Client: What surface of the target does this minibinder cover?

Consultant: It covers an exposed strand, a neighboring hydrophobic patch and the surrounding loops of an N-acetylmuramoyl-L-alanine amidase domain-containing protein from Bacteroidales. The binder's first strand pairs with the exposed strand, while its helices lie over the patch and loops. All structures here, and all verdicts on whether a change strengthens, weakens or maintains binding, are computed rather than measured.

Client: Here is the target sequence: MRKIDLIVLHCSATRTDRCYTEYDLITDHLRRGGSGAGYHYYIRKDGSIKSLRPVDKSGAHARGYNAHSIGVCYEGGLDTNGHSCDTRTTF

And here is the starting binder: DEDDSAEELSARIARLADRLARELEAGEITEEEMMRILRRMIRYLLRLLRRLGINQAEFAVRLGRPLVVRFERSPDGRIVIRFEPAQ

Here is the predicted structure of the unmutated complex.
């Protein structure tokens, strides 16, 4: 097992009134020329967690941090007006 | 408890992090157990950030610097949690 001493928190940068599934996330990352989502886990607004990448593999989510971290992305980050807002999953 | 203090939340997160670290070292953790521990840790972590007034979304979205949560074992054996924006 690789040494893990970090969690890196990301958000999907989507509005609270939008549904942004793990499939939407993966698709958008592929369209940007990546190999899919670089996070290990995605947390939906209902609190459910989707596994995107085995934890024993390095992520591709934060340059300089991938080898020693678990990448976690939560659905949200914007209010209904598109301003950055501490909108976390409601779980 | 939603009324937990920042100190209480930090302690809960540290205990879960210690459990996770021990189970990873033992090589016995299942993906389902990993996800259950992480779910609880992230729930407490988000509450803690709110208690501390840290706008994680602004860092991630506006500044492009997701939040790094560092877990360090102090000399007394405790897990200490530190926050820093990614470079």
């Amino acid at each position: 097992m690789r040494k893990i001493d970090l969690i890196v928190l990301h958000c999907s940068a989507t509005r609270t009134d939008r549904c942004y599934t793990e499939y939407d996330l993966i698709t958008d990352h592929l369209r940007r020329g990546g190999s899919g989502a670089g996070y290990h886990y995605y947390i939906r607004k209902d609190g459910s967690i989707k596994s995107l990448r085995p934890v024993d593999k390095s992520g591709a989510h934060a340059r300089g941090y991938n080898a020693h971290s678990i990448g976690v992305c939560y659905e949200g980050g914007l209010d209904t007006n598109g301003h950055s807002c501490d909108t976390r999953t409601t779980f | 408890d939603e009324d937990d203090s920042a100190e209480e939340l930090s302690a809960r997160i540290a205990r879960l992090a210690d459990r996770l670290a021990r189970e990873l070292e033992a090589g016995e953790i299942t993906e389902e157990e990993m996800m259950r521990i992480l779910r609880r840790m992230i729930r407490y972590l988000l509450r803690l950030l709110r208690r501390l007034g840290i706008n994680q979304a602004e860092f991630a979205v506006r500044l492009g610097r997701p939040l790094v949560v560092r877990f360090e074992r102090s000399p007394d054996g405790r897990i200490v949690i530190r926050f820093e924006p990614a470079q």

Call the best design so far the template, and compare each mutant with it. What does Asn55Asp do, in the loop before helix 3?

Consultant: It is predicted to impair binding severely. Asn55 only grazes target Cys85 and Asp86, and aspartate does likewise while also brushing target Arg88. Binder Val61 loses its contact with target Ser84. A negative charge beside target Asp86 may be unwelcome, though such light contacts hardly explain so large an effect.

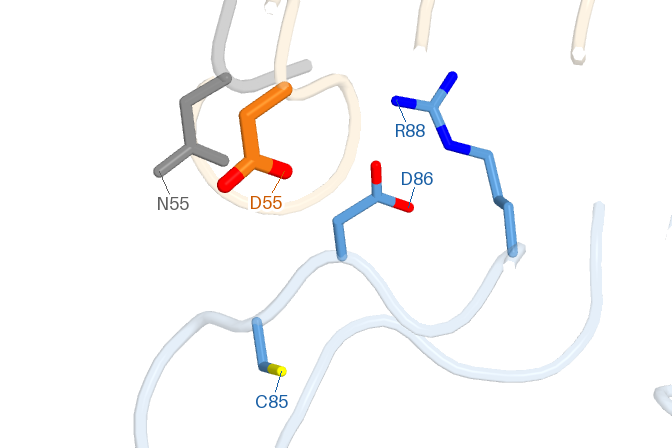
Asn55Asp, with the old side chain gray, the new one orange, and target Cys85, Asp86 and Arg88 blue. Here and below, any dashes link polar atoms that lie close in one sampled model; the text goes by what most predictions agree on, which may be fewer bonds.

Client: What about Arg43Ile in helix 2 with Val68Ser in strand 1?

Consultant: That mutant comes out far behind in the prediction. In the template, Arg43 rests on target Phe91, and Val68 on target Leu6, Val8 and Tyr65. The mutant cannot be placed reliably, so its contacts are unknown. Serine plausibly covers that nonpolar patch poorly, but either change could be responsible.

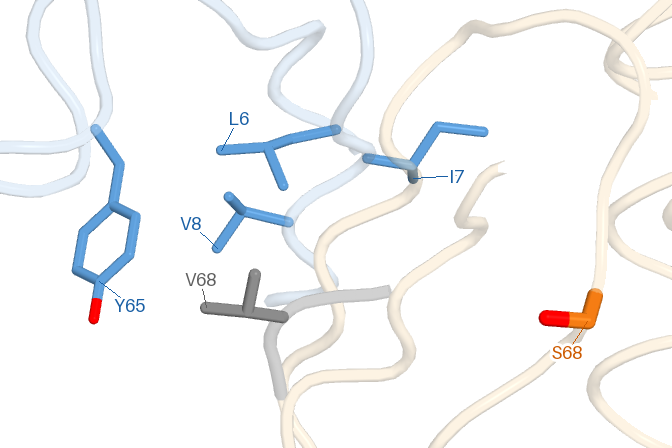
Val68Ser, overlaid on the template's pose, with target Leu6, Ile7, Val8 and Tyr65.

Client: And Val61Ile in helix 3 with Pro66Ser in the following loop?

Consultant: The calculation strongly disfavors the pair. Isoleucine keeps valine's contacts with target Leu78 and Ser84 but loses Ala13. Proline lies against target Val8 and His10, whereas serine hydrogen-bonds to that histidine and leaves the valine. Lost packing may outweigh both this bond and a new salt bridge from binder Arg50 to target Asp86.

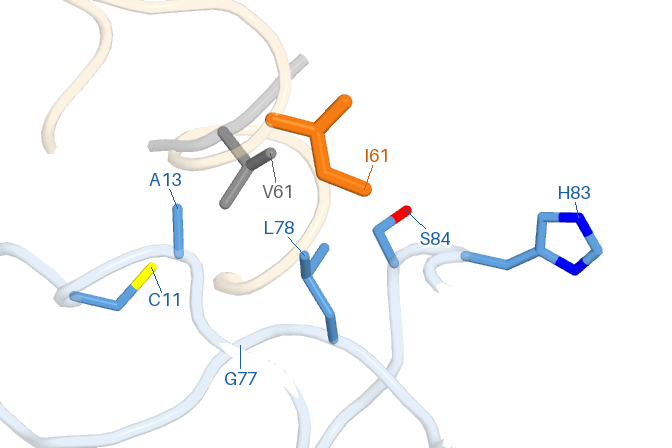
Val61Ile among target residues including Ala13, Leu78 and Ser84.

Client: How does Arg43Val fare alongside Phe71His in strand 1?

Consultant: Together they are predicted to impair binding greatly. Valine still meets target Phe91, as arginine does. Phe71, however, pairs its backbone with target Asp5 and covers target Ile7, while histidine finds no stable contact, and the binder shifts. A more polar ring may anchor the strand poorly, although that change is not isolated.

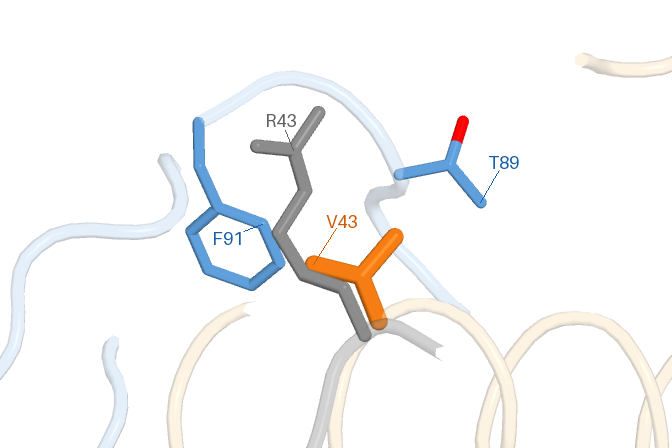
Arg43Val beside target Thr89 and Phe91.

Client: What happens with Arg70Met, also in strand 1?

Consultant: It comes out ahead in the prediction and becomes the template. Both side chains lie against target Leu6, and uncharged methionine is probably the better partner for a leucine. Elsewhere, binder Met34, Ile42 and Leu46 gain contacts with target Tyr41, Leu9 and Tyr74, respectively. Other contacts lapse, including binder Leu24 against target Met1, so the effect may not be purely local.

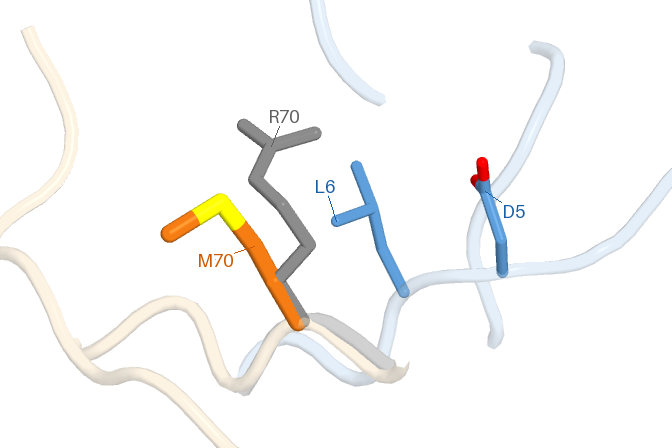
Arg70Met next to target Asp5 and Leu6.

Client: What does Gln56Arg do in helix 3?

Consultant: It is heavily disfavored by the calculation. Gln56 nestles against target Leu9 and Tyr74, hydrogen-bonding to the leucine's backbone and to the tyrosine. With arginine, no trustworthy arrangement of the complex emerges. A longer, charged side chain is presumably hard to accommodate against these largely nonpolar neighbors.

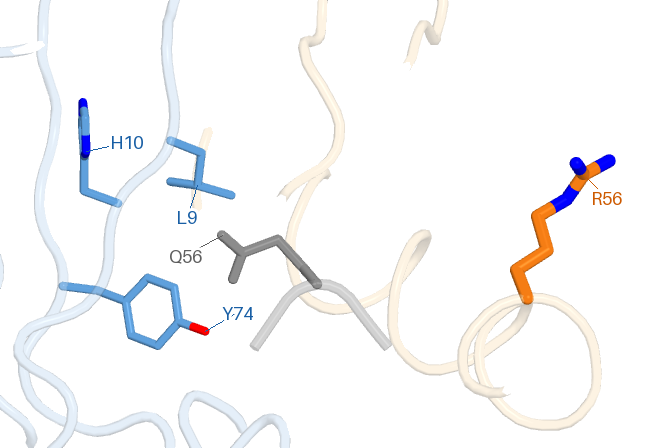
Gln56Arg, superimposed on the template's pose, with target Leu9, His10 and Tyr74.

Client: And Glu31Ser, in helix 2?

Consultant: Predicted binding is about the same, so the template stays. Glu31 hydrogen-bonds to target Tyr41 and Ser51 and leans on that tyrosine, while the short serine merely brushes Ser51. Those bonds seem to add little, perhaps because water can satisfy the same groups.

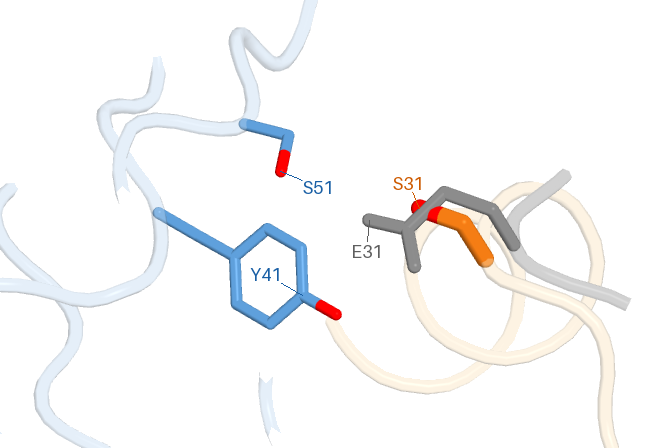
Glu31Ser with target Tyr41 and Ser51.

Client: How about Leu67Asp, in strand 1?

Consultant: This mutant falls far behind in the prediction. Leu67 pairs backbone to backbone with target Leu9, but aspartate holds no lasting contact. The binder moves, and its Gln56 loses the hydrogen bonds to target Leu9 and Tyr74. Aspartate is a poor strand former, which suggests how a side chain can undo a contact made by the backbone.

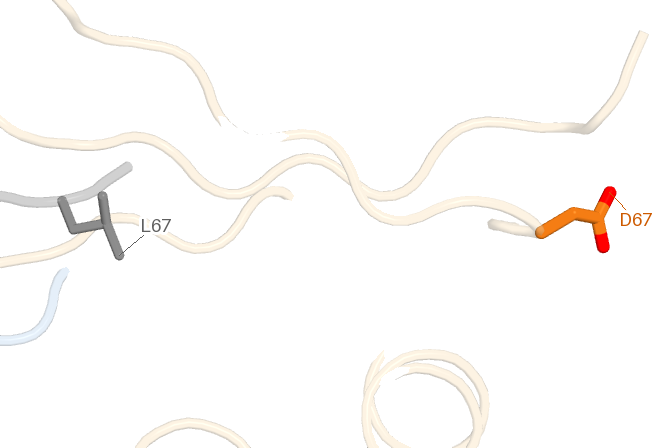
Leu67Asp, with the old binder laid onto the new pose and no target residue near enough to draw.

Client: What comes of Leu24His in helix 1 together with Gln56Leu?

Consultant: The pair is predicted to improve binding, and both changes enter the template. Leu24 hardly reaches target Met1, whereas histidine sits against it and hydrogen-bonds to target Asp56. Leu56 gives up glutamine's hydrogen bonds but stays against target Leu9 and Tyr74 and adds Arg88. Nonpolar packing therefore seems sufficient there, though neither change can take the credit alone.

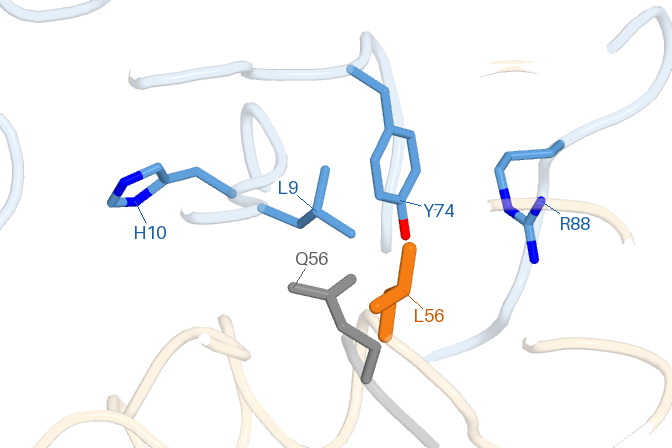
Gln56Leu amid target Leu9, His10, Tyr74 and Arg88.

Client: What if that histidine then changes, as His24Asn?

Consultant: The calculation favors it, and Asn24 is carried forward. It keeps the contact with target Met1 and exchanges the bond to target Asp56 for hydrogen bonds to the backbone of target Met1 and Arg2. A compact amide, able to donate and accept, seems well matched to this end of the target chain. Binder Ile29 also settles against target Met1.

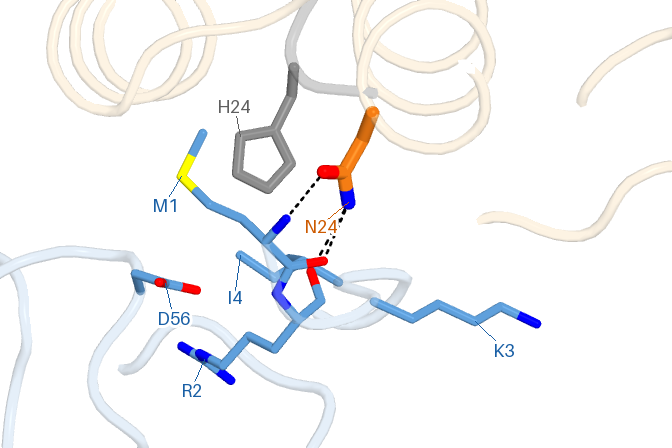
His24Asn near target Met1, Arg2 and Asp56.

Client: What about Leu67Ser with Phe71Leu, both in strand 1?

Consultant: They come out far behind in the prediction. Ser67 loses the backbone pairing with target Leu9, and Leu71 pairs with target Ile7 in place of Asp5. The binder shifts, and its Asn24 loses its hydrogen bonds. The strand appears to slip out of register, so one or both original side chains may help align it.

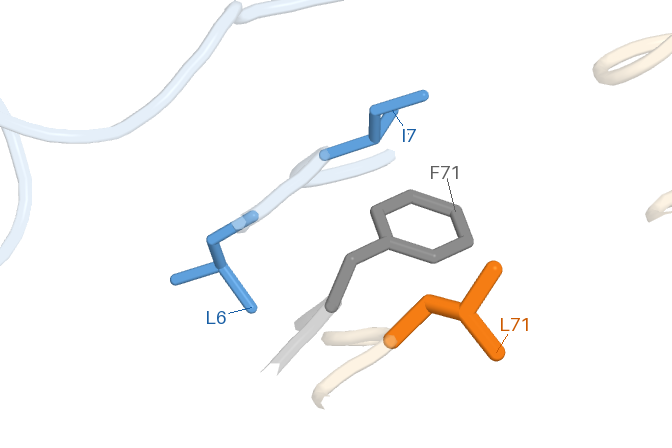
Phe71Leu with target Leu6 and Ile7, the old binder overlaid on the new pose.

Client: How does Glu31Tyr compare?

Consultant: It comes out roughly level in the prediction and is not kept. Both residues contact target Pro54 and Val55 and hydrogen-bond to that valine's backbone. Tyrosine also replaces a negative charge near target Asp56 with packing. That might sound helpful, but other contacts rearrange, and this position seems tolerant of quite different side chains.

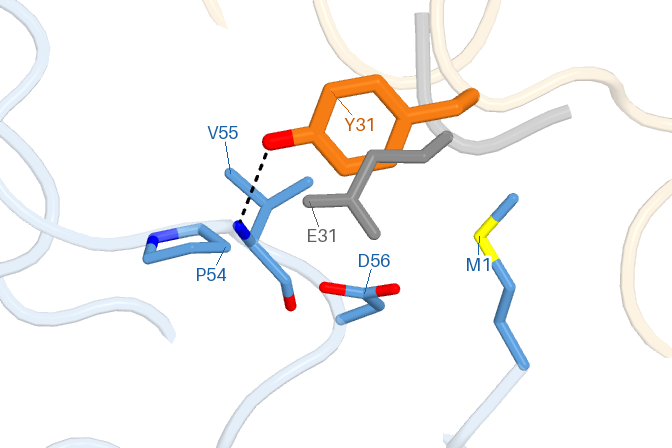
Glu31Tyr alongside target Met1, Pro54, Val55 and Asp56.

Client: And Asn24Gln combined with Met35Asp in helix 2?

Consultant: The calculation has no clear preference, so the template stands. The longer glutamine keeps the bond to target Arg2's backbone but lets go of Met1. Met35 touches target Val55 and bonds through its backbone to target Tyr41; aspartate drops the former but still hydrogen-bonds to the tyrosine. Each may preserve enough, or their effects may offset.

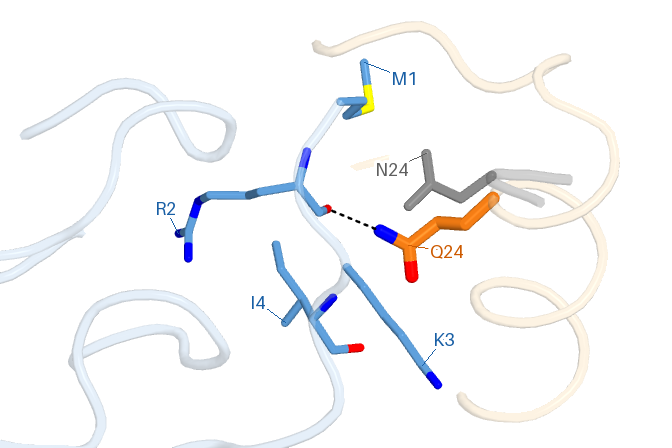
Asn24Gln beside target Met1, Arg2, Lys3 and Ile4.

Client: What does Val68Ser do by itself?

Consultant: It is predicted to impair binding sharply. Valine's packing against target Val8 and Tyr65 gives way to a hydrogen bond with target His10. The binder shifts, and its Asn24 loses its bonds to target Met1 and Arg2. With the change isolated, the likely lesson is that this site needs a nonpolar, strand-favoring side chain.

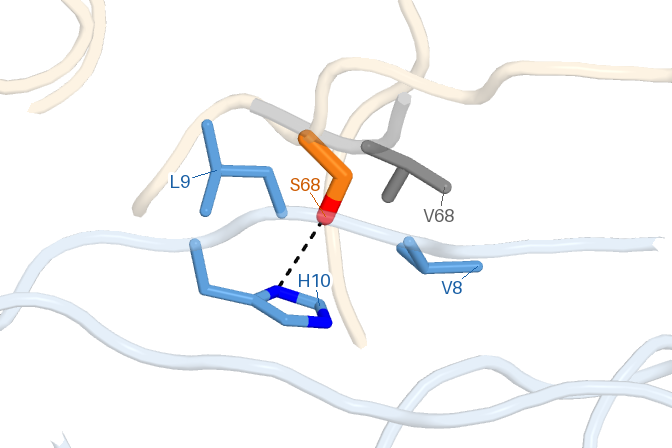
Val68Ser with target Val8, Leu9 and His10, the old binder superimposed on the new pose.

Client: What about Met34Phe in helix 2 plus Arg62Thr in helix 3?

Consultant: Predicted binding is essentially unchanged, and neither is adopted. Phenylalanine retains methionine's contacts with target Met1 and Val55 and adds Ile4. Threonine hydrogen-bonds to target Ser84, which arginine only skims. Binder Ile29 meanwhile leaves target Met1, so gains and losses may cancel.

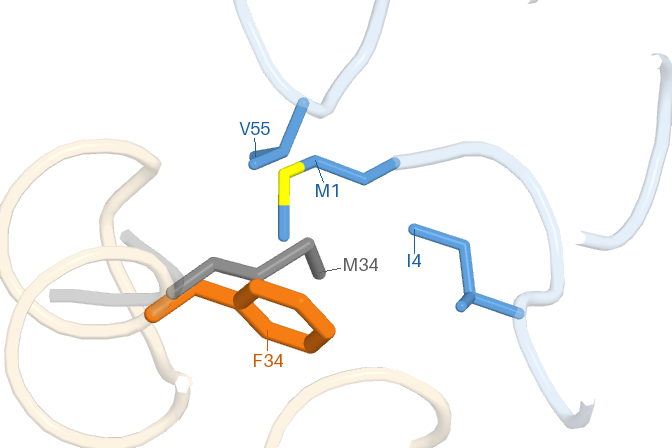
Met34Phe with target Met1, Ile4 and Val55.

Client: How do Ile42Met in helix 2 and Leu67Met fare together?

Consultant: They are strongly disfavored by the calculation. Ile42 fits against target Tyr41, Ile49 and Val72; methionine keeps Val72 but otherwise turns to Leu9 and Ile43. Met67 preserves the backbone pairing with target Leu9. Flexible methionines may hold the interface less firmly than branched residues, but the contacts do not clearly explain the size of the drop.

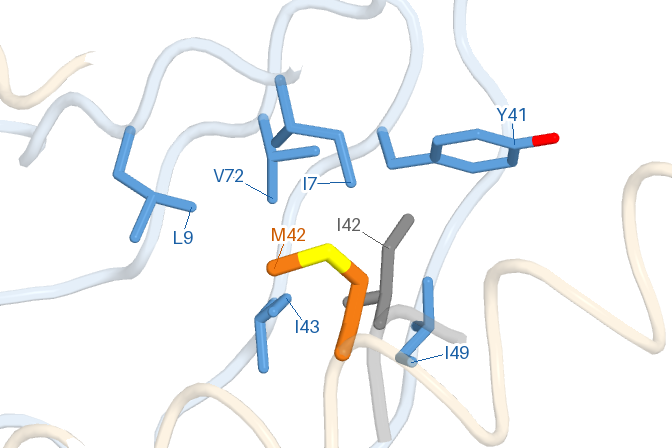
Ile42Met among target Leu9, Tyr41, Ile43, Ile49 and Val72.

Client: And Leu46Lys in helix 2 with Val61Leu?

Consultant: This mutant lands far behind in the prediction. Leu46 covers target Ile43 and Phe91, while lysine leaves both, lying along target Arg88 and hydrogen-bonding to Thr89. At binder position 61, leucine trades target Gly77 and Ser84 for Ala13 and Leu78. Binder Asn24 also loses its hydrogen bonds. Charge at a hydrophobic site is a plausible cause, though the bulkier Leu61 may contribute.

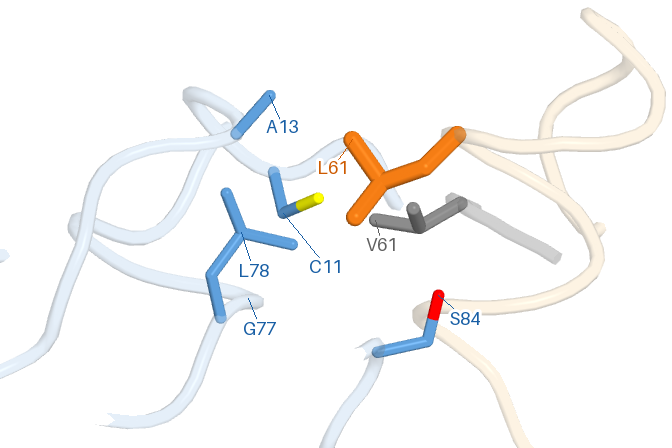
Val61Leu near target Ala13, Gly77, Leu78 and Ser84.

Client: Which design is best overall?

Consultant: The template carrying Leu24Asn, Gln56Leu and Arg70Met, which comes out far ahead of the start in the prediction and has a confidently modelled interface. Its sequence is: DEDDSAEELSARIARLADRLARENEAGEITEEEMMRILRRMIRYLLRLLRRLGINLAEFAVRLGRPLVVMFERSPDGRIVIRFEPAQ

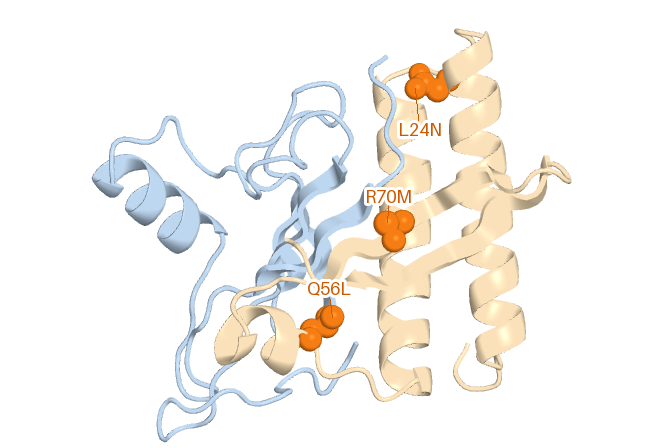
The whole final complex, with the target pale blue, the binder pale orange and side chains that differ from the start as orange spheres.

Client: So what does this target want from a binder?

Consultant: The predictions favor a strand held in register, with binder Leu67, Val69 and Phe71 paired to the backbone of target Leu9, Ile7 and Asp5. They favor nonpolar side chains along it, notably Val68 against target Val8 and Tyr65, and Met70 against target Leu6.

On the helices, the favored design sets binder Leu38, Ile42 and Leu46 on the hydrophobic patch, and an uncharged residue, leucine, at position 56 against target Leu9 and Tyr74. At binder position 24, the calculation prefers an amide that reaches the backbone at the target's N-terminus. Binder position 31 is permissive, and 34, 35 and 62 tolerate the paired changes described.

The predictions argue against aspartate at binder positions 55 and 67, arginine at 56 and serine at 68. Replacing binder Ile42, Arg43, Leu46, Val61, Pro66 or Phe71 also looks risky, though that evidence comes only from double changes. Above all, they disfavor giving up the strand's nonpolar packing or alignment, even when a new hydrogen bond comes in exchange.